# Side-chain requirements of a minibinder against a CoA-binding protein

This site on a CoA-binding protein from Ignavibacteriota posed a mixed chemical problem: a binder had to cover aromatic and aliphatic helix faces while accommodating lysines, polar side chains and exposed backbone. All structures and binding outcomes described here were predicted computationally, not measured.

Target sequence: MKSGSIKSFIQLKNIAVVGVSRTGKGFGASVYNHLKDNGYTVFAVNRIGGFSNNIKLYTSLFKIDHPIEGIITIVPPAETEEVIHVANDLNIKNVWMQQGSSSKNAINFCKEKGINYVADECILMFAEPVKSIHKFHRWINKLTGKYPRMDSNS

Starting binder: SNEELAKLVKEFVEALEELDENGYTEEEFDRIVEKYMYKLAKLRKKYGELDFEALKNEANSAYEMLIVMFFEMVVNSEKGREYLDKLLEKYDN

Backbone model:
């Protein structure tokens, strides 16, 4: 577990969420809304673009006319690989690859370029977590046998 | 069935928010969890397969999203299903 990378990421202020549905609903929208409600400056990216449920959708990171310190990817691994190359070109040094969004190639690219990254963790569990929901998560893990973690020594 | 599951999720979110606002003991937390897991068990018994993907697609808040995902984890786990079945045995008699 890369707890230092997690702490560094959640302390950022200017975040782009890549993979916010045009419906303005779903996991990406939930992340966007949560971060916005908790004092982050947040931008939503969807390749199609548009405006849905009070969320402006930028078509790419290049279109955001504002400094971006970090990105959160909520897209398939292949798309994450493409997006982190763009992030690197824009000198964005922090990447959170949501559960199911990472790949070995994406992680290796981050390592090669010196990008601070988190892979396969849920951003909603770390950015402004709700105490009782966090406790329920632990209860779930004990019940389902995901406790202790496989990577407890990292 | 989606409407009932969505209502249950919202109710559980509200209950957890209330615990955070008021403070709580381990006993109070456990009681609330068991109450809502029993309700989940009853919906699963009534409808069989629950459509968690539909609820994820409709959610736009972190609390609802997380609770839907956690309910799904319980239902999709063998140990989770055993726990739910035991709750039905405990309270339906």
């Amino acid at each position: 577990m890369k707890s230092g990378s997690i702490k560094s990421f959640i302390q950022l202020k200017n975040i782009a969420v890549v993979g916010v549905s045009r419906t303005g609903k779903g996991f990406g929208a939930s992340v966007y809304n949560h971060l916005k409600d908790n004092g982050y400056t947040v931008f939503a990216v969807n390749r199609i673009g548009g405006f849905s449920n009070n969320i402006k959708l930028y078509t790419s990171l290049f279109k955001i006319d504002h400094p971006i310190e970090g990105i959160i990817t909520i897209v398939p691994p292949a798309e994450t690989e493409e997006v982190i190359h763009v992030a690197n070109d824009l000198n964005i040094k922090n990447v959170w690859m949501q559960q199911g969004s990472s790949s070995k190639n994406a992680i290796n690219f981050c390592k090669e370029k010196g990008i601070n990254y988190v892979a396969d963790e849920c951003i909603l569990m770390f950015a402004e977590p709700v105490k009782s929901i966090h406790k329920f998560h632990r209860w779930i893990n004990k019940l389902t046998g995901k406790y202790p973690r496989m990577d407890s020594n990292s | 069935s989606n409407e009932e599951l969505a209502k249950l999720v919202k109710e559980f979110v509200e209950a957890l928010e209330e615990l955070d606002e008021n403070g709580y003991t381990e006993e109070e937390f456990d009681r609330i969890v068991e109450k809502y897991m029993y309700k989940l068990a009853k919906l699963r018994k009534k409808y069989g397969e629950l459509d968690f993907e539909a609820l994820k697609n409709e959610a736009n808040s972190a609390y609802e999203m997380l609770i839907v995902m956690f309910f799904e984890m319980v239902v999709n786990s063998e140990k989770g299903r055993e726990y739910l079945d035991k709750l039905l045995e405990k309270y339906d008699n």

Initially, binder helices 1, 2 and 4 surrounded target F136, while binder loop residues 59–61 hydrogen-bonded to target G26, N33 and S30. Each round modified the parent, meaning the best design so far. All substitutions refer to the binder.

## Round 1

When E14A, D30F and K79R were introduced, predicted binding held steady, and the parent was kept. Position 14 stayed out of contact, whereas previously unengaged position 30 now met target K135 and W139. In helix 5, lysine had only grazed target L143; arginine hydrogen-bonded to the K142 and L143 backbone, without evident benefit.

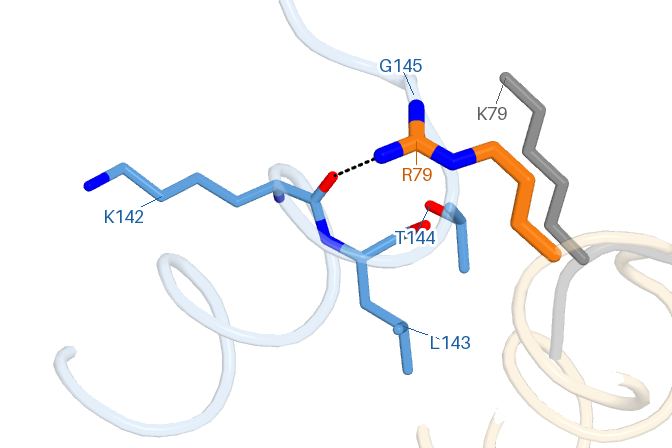
K79R beside target K142, L143 and T144, with the old side chain gray, the new orange and target residues blue. The close-ups each come from a single predicted structure, whose polar contacts are dashed; the text goes by what most predictions agree on, which may be fewer bonds.

## Round 2

S61H, M65D and F70R likely disfavored complex formation strongly and were discarded. In helix 4, M65 had covered target F27 and L124, and F70 had covered target M125, F136, H137 and I140. The variant could not be placed reliably, plausibly because charges suited these largely nonpolar surfaces poorly.

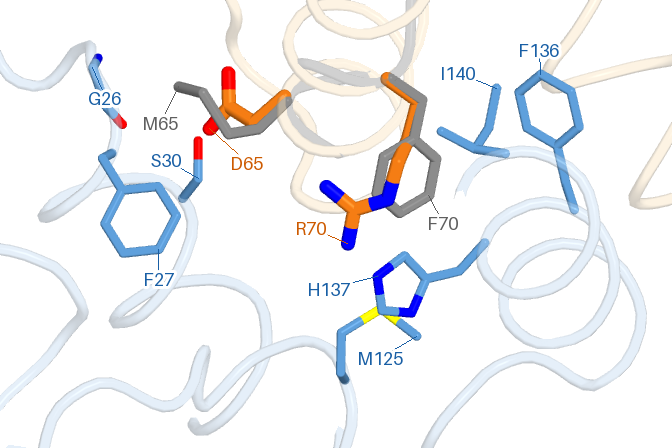
F70R and M65D laid onto the parent's pose, near target F27, M125 and F136.

## Round 3

The L16E/F70M variant performed on par with the parent in prediction and was not adopted. In helix 1, E16 exchanged packing against target I133 for another hydrogen bond to S132. Binder M70 lost target M125 but gained I133, suggesting that flexible methionine could stand in for the ring.

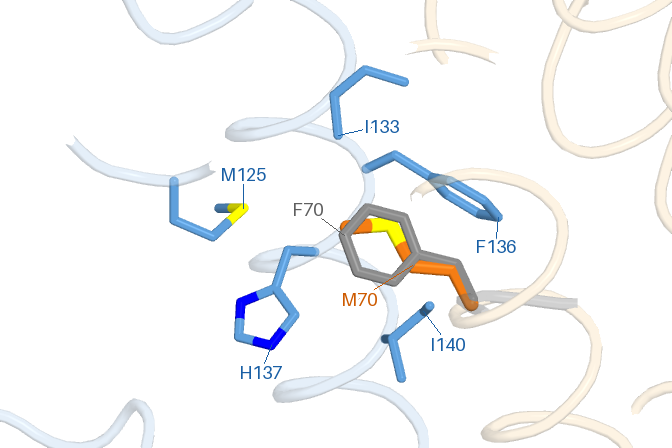
F70M among target M125, I133, F136, H137 and I140.

## Round 4

For A59I, N60S and K79R, the computed verdict was strongly favorable, and this variant became the parent. The loop kept its backbone hydrogen bonds to target G26 and N33, while the bond to S30 passed from binder S61 to I59. Binder R79 again engaged the target backbone. Its presence in neutral round 1 hinted that the loop mattered more, although no substitution was isolated.

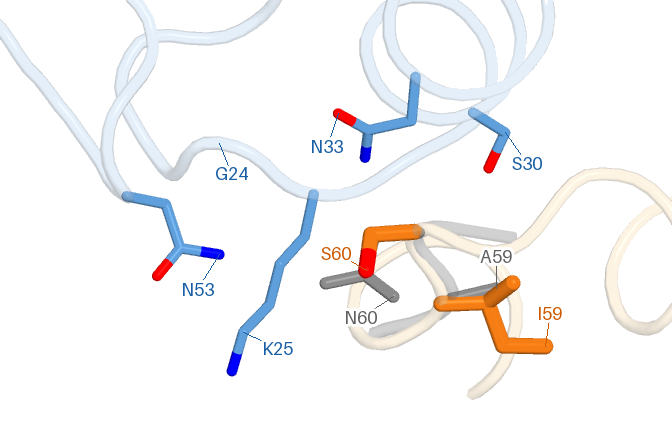
N60S and A59I near target K25, S30 and N33.

## Round 5

With S61N and M73E introduced, predicted binding barely changed, and the parent stood. Position 61 still only brushed target S30. In helix 4, E73 preserved methionine's contact with target I140 and added a salt bridge to K146, perhaps too solvent-exposed to contribute much.

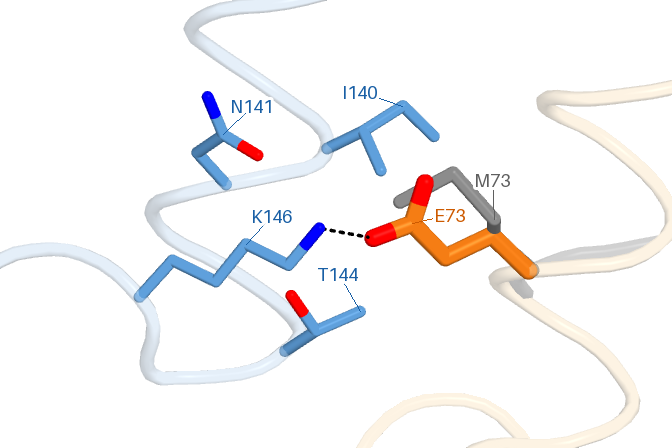
M73E beside target I140 and K146.

## Round 6

F29E, M65L and S77K likely impaired complex formation severely and were dropped. Binder F29 had rested against target K135 and F136, M65 against F27 and L124, and S77 against T144. No dependable arrangement emerged. Placing a carboxylate beside target F136 was one possible cause, and branching at binder position 65 another.

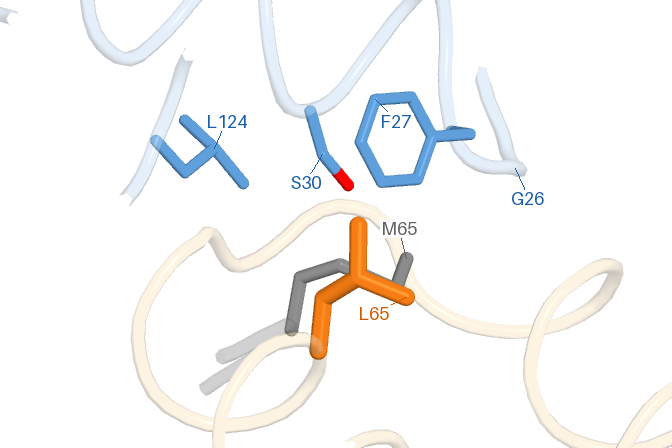
M65L with target G26, F27, S30 and L124.

## Round 7

Against the target, the modelled M73E/V74A variant roughly matched the parent, which was retained. Binder E73 traded packing on target I140 for a salt bridge to K146, and A74 largely withdrew from target I140 and L143. Bulk at this end of helix 4 appeared dispensable.

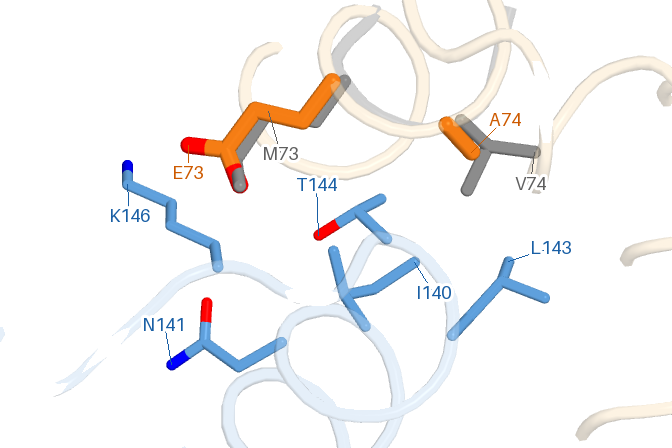
M73E and V74A near target I140, L143 and K146.

## Round 8

For S60L, M73E and Y83F, the predicted verdict was strongly unfavorable, and none was kept. Binder E73 and F83 maintained their predecessors' packing. However, position 60 switched its backbone hydrogen bond from target N33 to S30, and binder I59 lost its bonds to target G26 and S30, pointing to loop rearrangement as the cost.

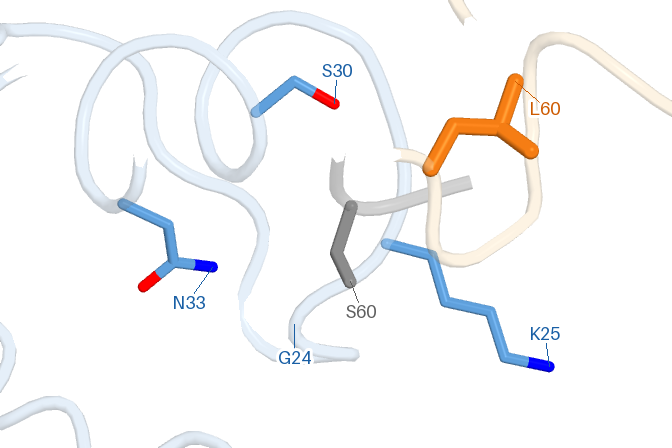
S60L near target K25, S30 and N33.

## Round 9

When S60L and L66E were introduced, predicted binding declined sharply, so the parent remained. Binder E66 kept target I133 but lost L124 and M125, nonpolar partners presumably ill suited to a carboxylate. The binder shifted, losing its loop hydrogen bonds and the salt bridge from its E58 to target K25.

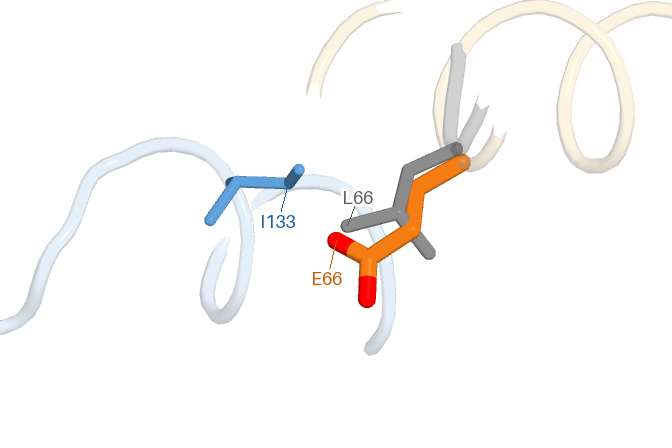
L66E beside target I133, with the old binder laid onto the new pose.

## Round 10

S61T, M65F and S77H likely weakened the complex greatly and were rejected. Binder T61 and H77 gained hydrogen bonds to target S30 and T144, respectively. Yet F65 lost methionine's contacts with target S30 and L124, and binder M69 left target F27, suggesting that the rigid ring fitted poorly.

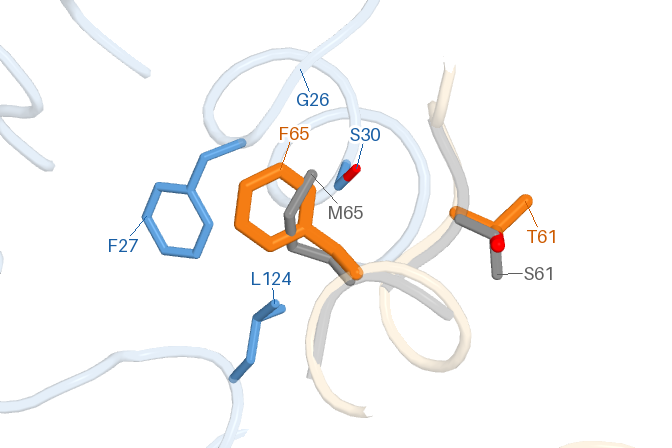
M65F and S61T with target F27, S30 and L124.

## Round 11

The A62G/Y63K/V74A variant outperformed the parent in prediction and replaced it. Within helix 4, K63 lost tyrosine's contact with target H34, kept V130 and I133, and formed a salt bridge to E128. Binder G62 loosened contact with target H34 and L124, as A74 did with I140 and L143. Lysine's hydrocarbon stem and charged tip may have helped, but its contribution was not isolated.

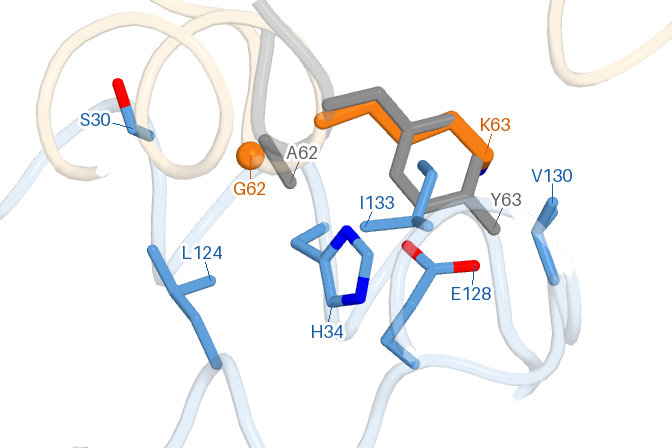
Y63K and A62G near target H34, E128, V130 and I133.

## Round 12

For G62P, F70N and M73A, the computed verdict was strongly unfavorable, leaving the parent in place. Binder P62 restored packing against target H34 and L124, while A73 barely reached target I140. Binder N70 hydrogen-bonded to target H137 but lost M125. Reduced nonpolar coverage or proline's backbone constraint could have been responsible.

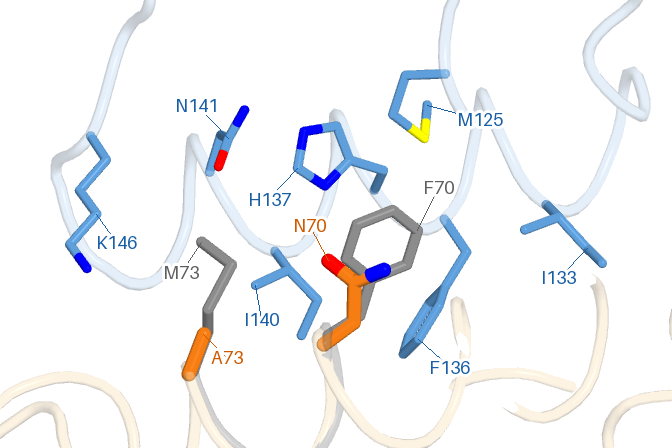
F70N and M73A near target M125, H137 and I140.

## Round 13

When M73E and R79K were introduced, predicted binding improved, and both were carried forward. Position 73 went from packing against target I140 to merely skimming that region, and binder K79 gave up arginine's hydrogen bonds to the target backbone. These contacts did not explain the gain.

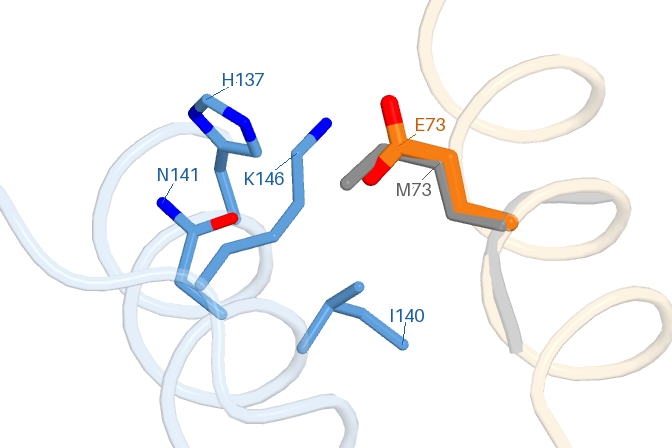
M73E beside target H137, I140, N141 and K146.

## Round 14

I59V, S61D and F70L likely disfavored association strongly and were set aside. Binder V59 preserved both backbone hydrogen bonds, but D61 lost one to target S30 that the parent had regained. Binder L70 exchanged target M125 for I140. Either loss could have mattered, although F70M had relinquished M125 without a net penalty.

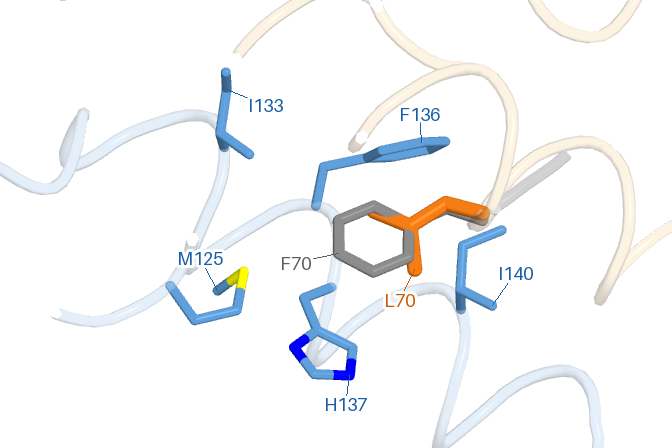
F70L among target M125, F136, H137 and I140.

## Round 15

The modelled K63S/F71D variant performed far worse than the parent and was discarded. Position 63 lost target V130 and I133, and position 71, also in helix 4, lost target F136. The binder moved and its loop shed hydrogen bonds, suggesting that this nonpolar packing had helped orient it.

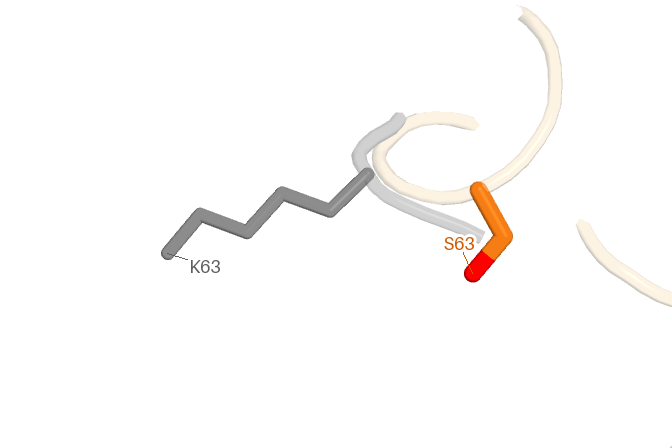
K63S, with the old binder laid onto the new pose and no target residue close enough to draw.

## Round 16

For N57K, I59D and K63D, the predicted verdict was strongly unfavorable, and the parent stayed. Position 57, in helix 3, lost its glancing contact with target K25 and G26, and the loop's bonds to G26, S30 and N33 disappeared. Binder D63 retained target I133 but not V130. Loop detachment was a plausible cause, possibly compounded by repulsion from target E128.

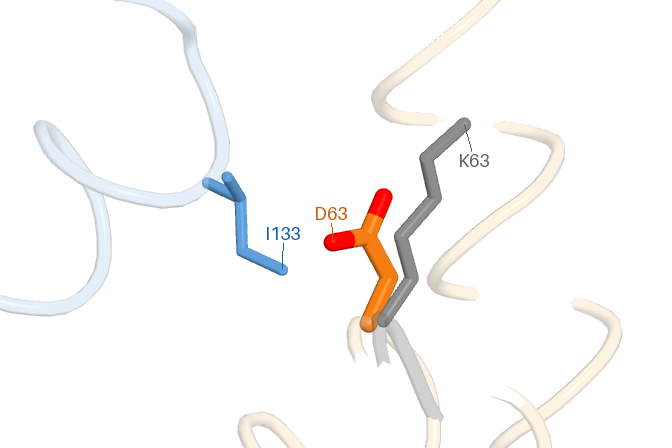
K63D beside target I133, with the old binder laid onto the new pose.

## Round 17

With M37W, N57Y and A74V introduced, predicted binding declined, and the set was dropped. In helix 2, W37 added target I140 to existing contacts with F136 and W139. Binder V74 regained target I140 and L143, while Y57 remained peripheral. The added packing offered no clear explanation for the decline.

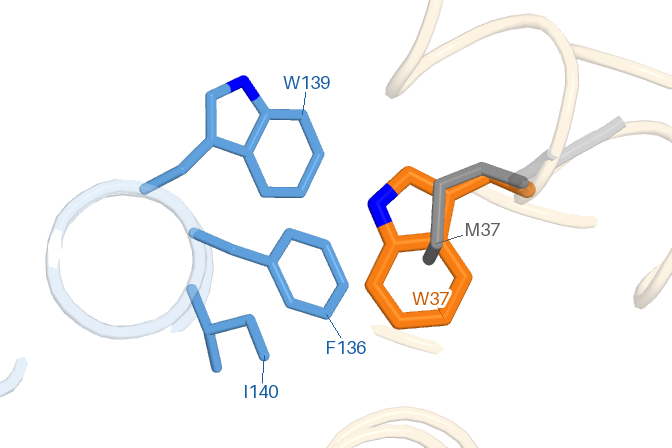
M37W beside target F136, W139 and I140.

## Round 18

S60L, F70T and K79Y likely hindered complex formation severely and were not retained. Binder T70 traded target M125 for I140, and Y79 only grazed target L143. The loop lost its bonds to target G26, S30 and N33, echoing the disruption in both earlier S60L variants.

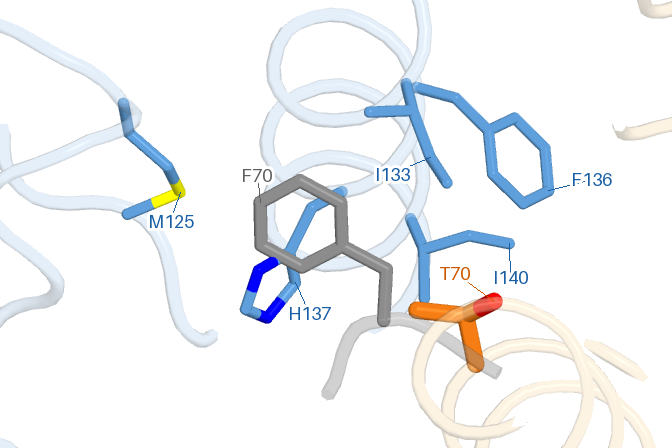
F70T among target M125, F136, H137 and I140.

## The resulting design and the target's preferences

The best design arose in round 13 and was predicted to bind far better than the starting binder. It carried A59I, N60S, A62G, Y63K, M73E and V74A.

Final binder: SNEELAKLVKEFVEALEELDENGYTEEEFDRIVEKYMYKLAKLRKKYGELDFEALKNEISSGKEMLIVMFFEEAVNSEKGREYLDKLLEKYDN

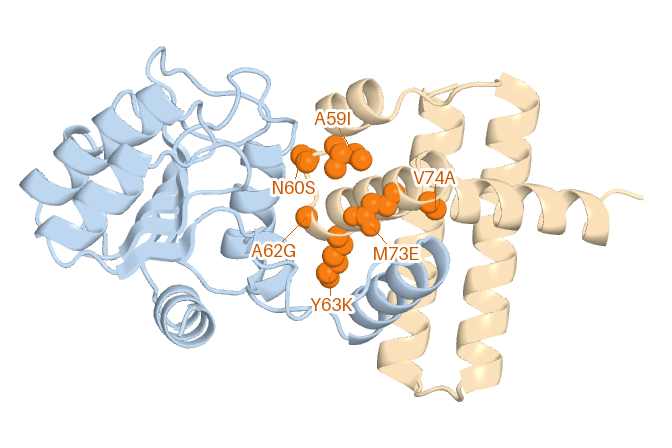
The final complex, with the target pale blue, the binder pale orange and side chains differing from the start as orange spheres.

The predictions favored a nonpolar enclosure of target F136 by binder F12, F29, V33, M37, I67, F70 and F71, extended by binder M65 and L66 over target F27, L124 and M125. Phenylalanine or methionine suited position 70. Lysine suited position 63, lying along target V130 and I133, although its salt bridge did not persist. Polar anchors linked binder D20, E26 and E58 to target S132, K135 and K25, respectively, while the backbone of binder I59, S60 and S61 held target G26, N33 and S30.

Because substitutions came in groups, individual liabilities remained inferences. The predictions argued against leucine at position 60, acidic residues at 59, 61 or 63, replacement of M65, and charges at 29, 66, 70 or 71. They favored an intact nonpolar core and a seated loop over extra bulk or hydrogen bonds at the margins.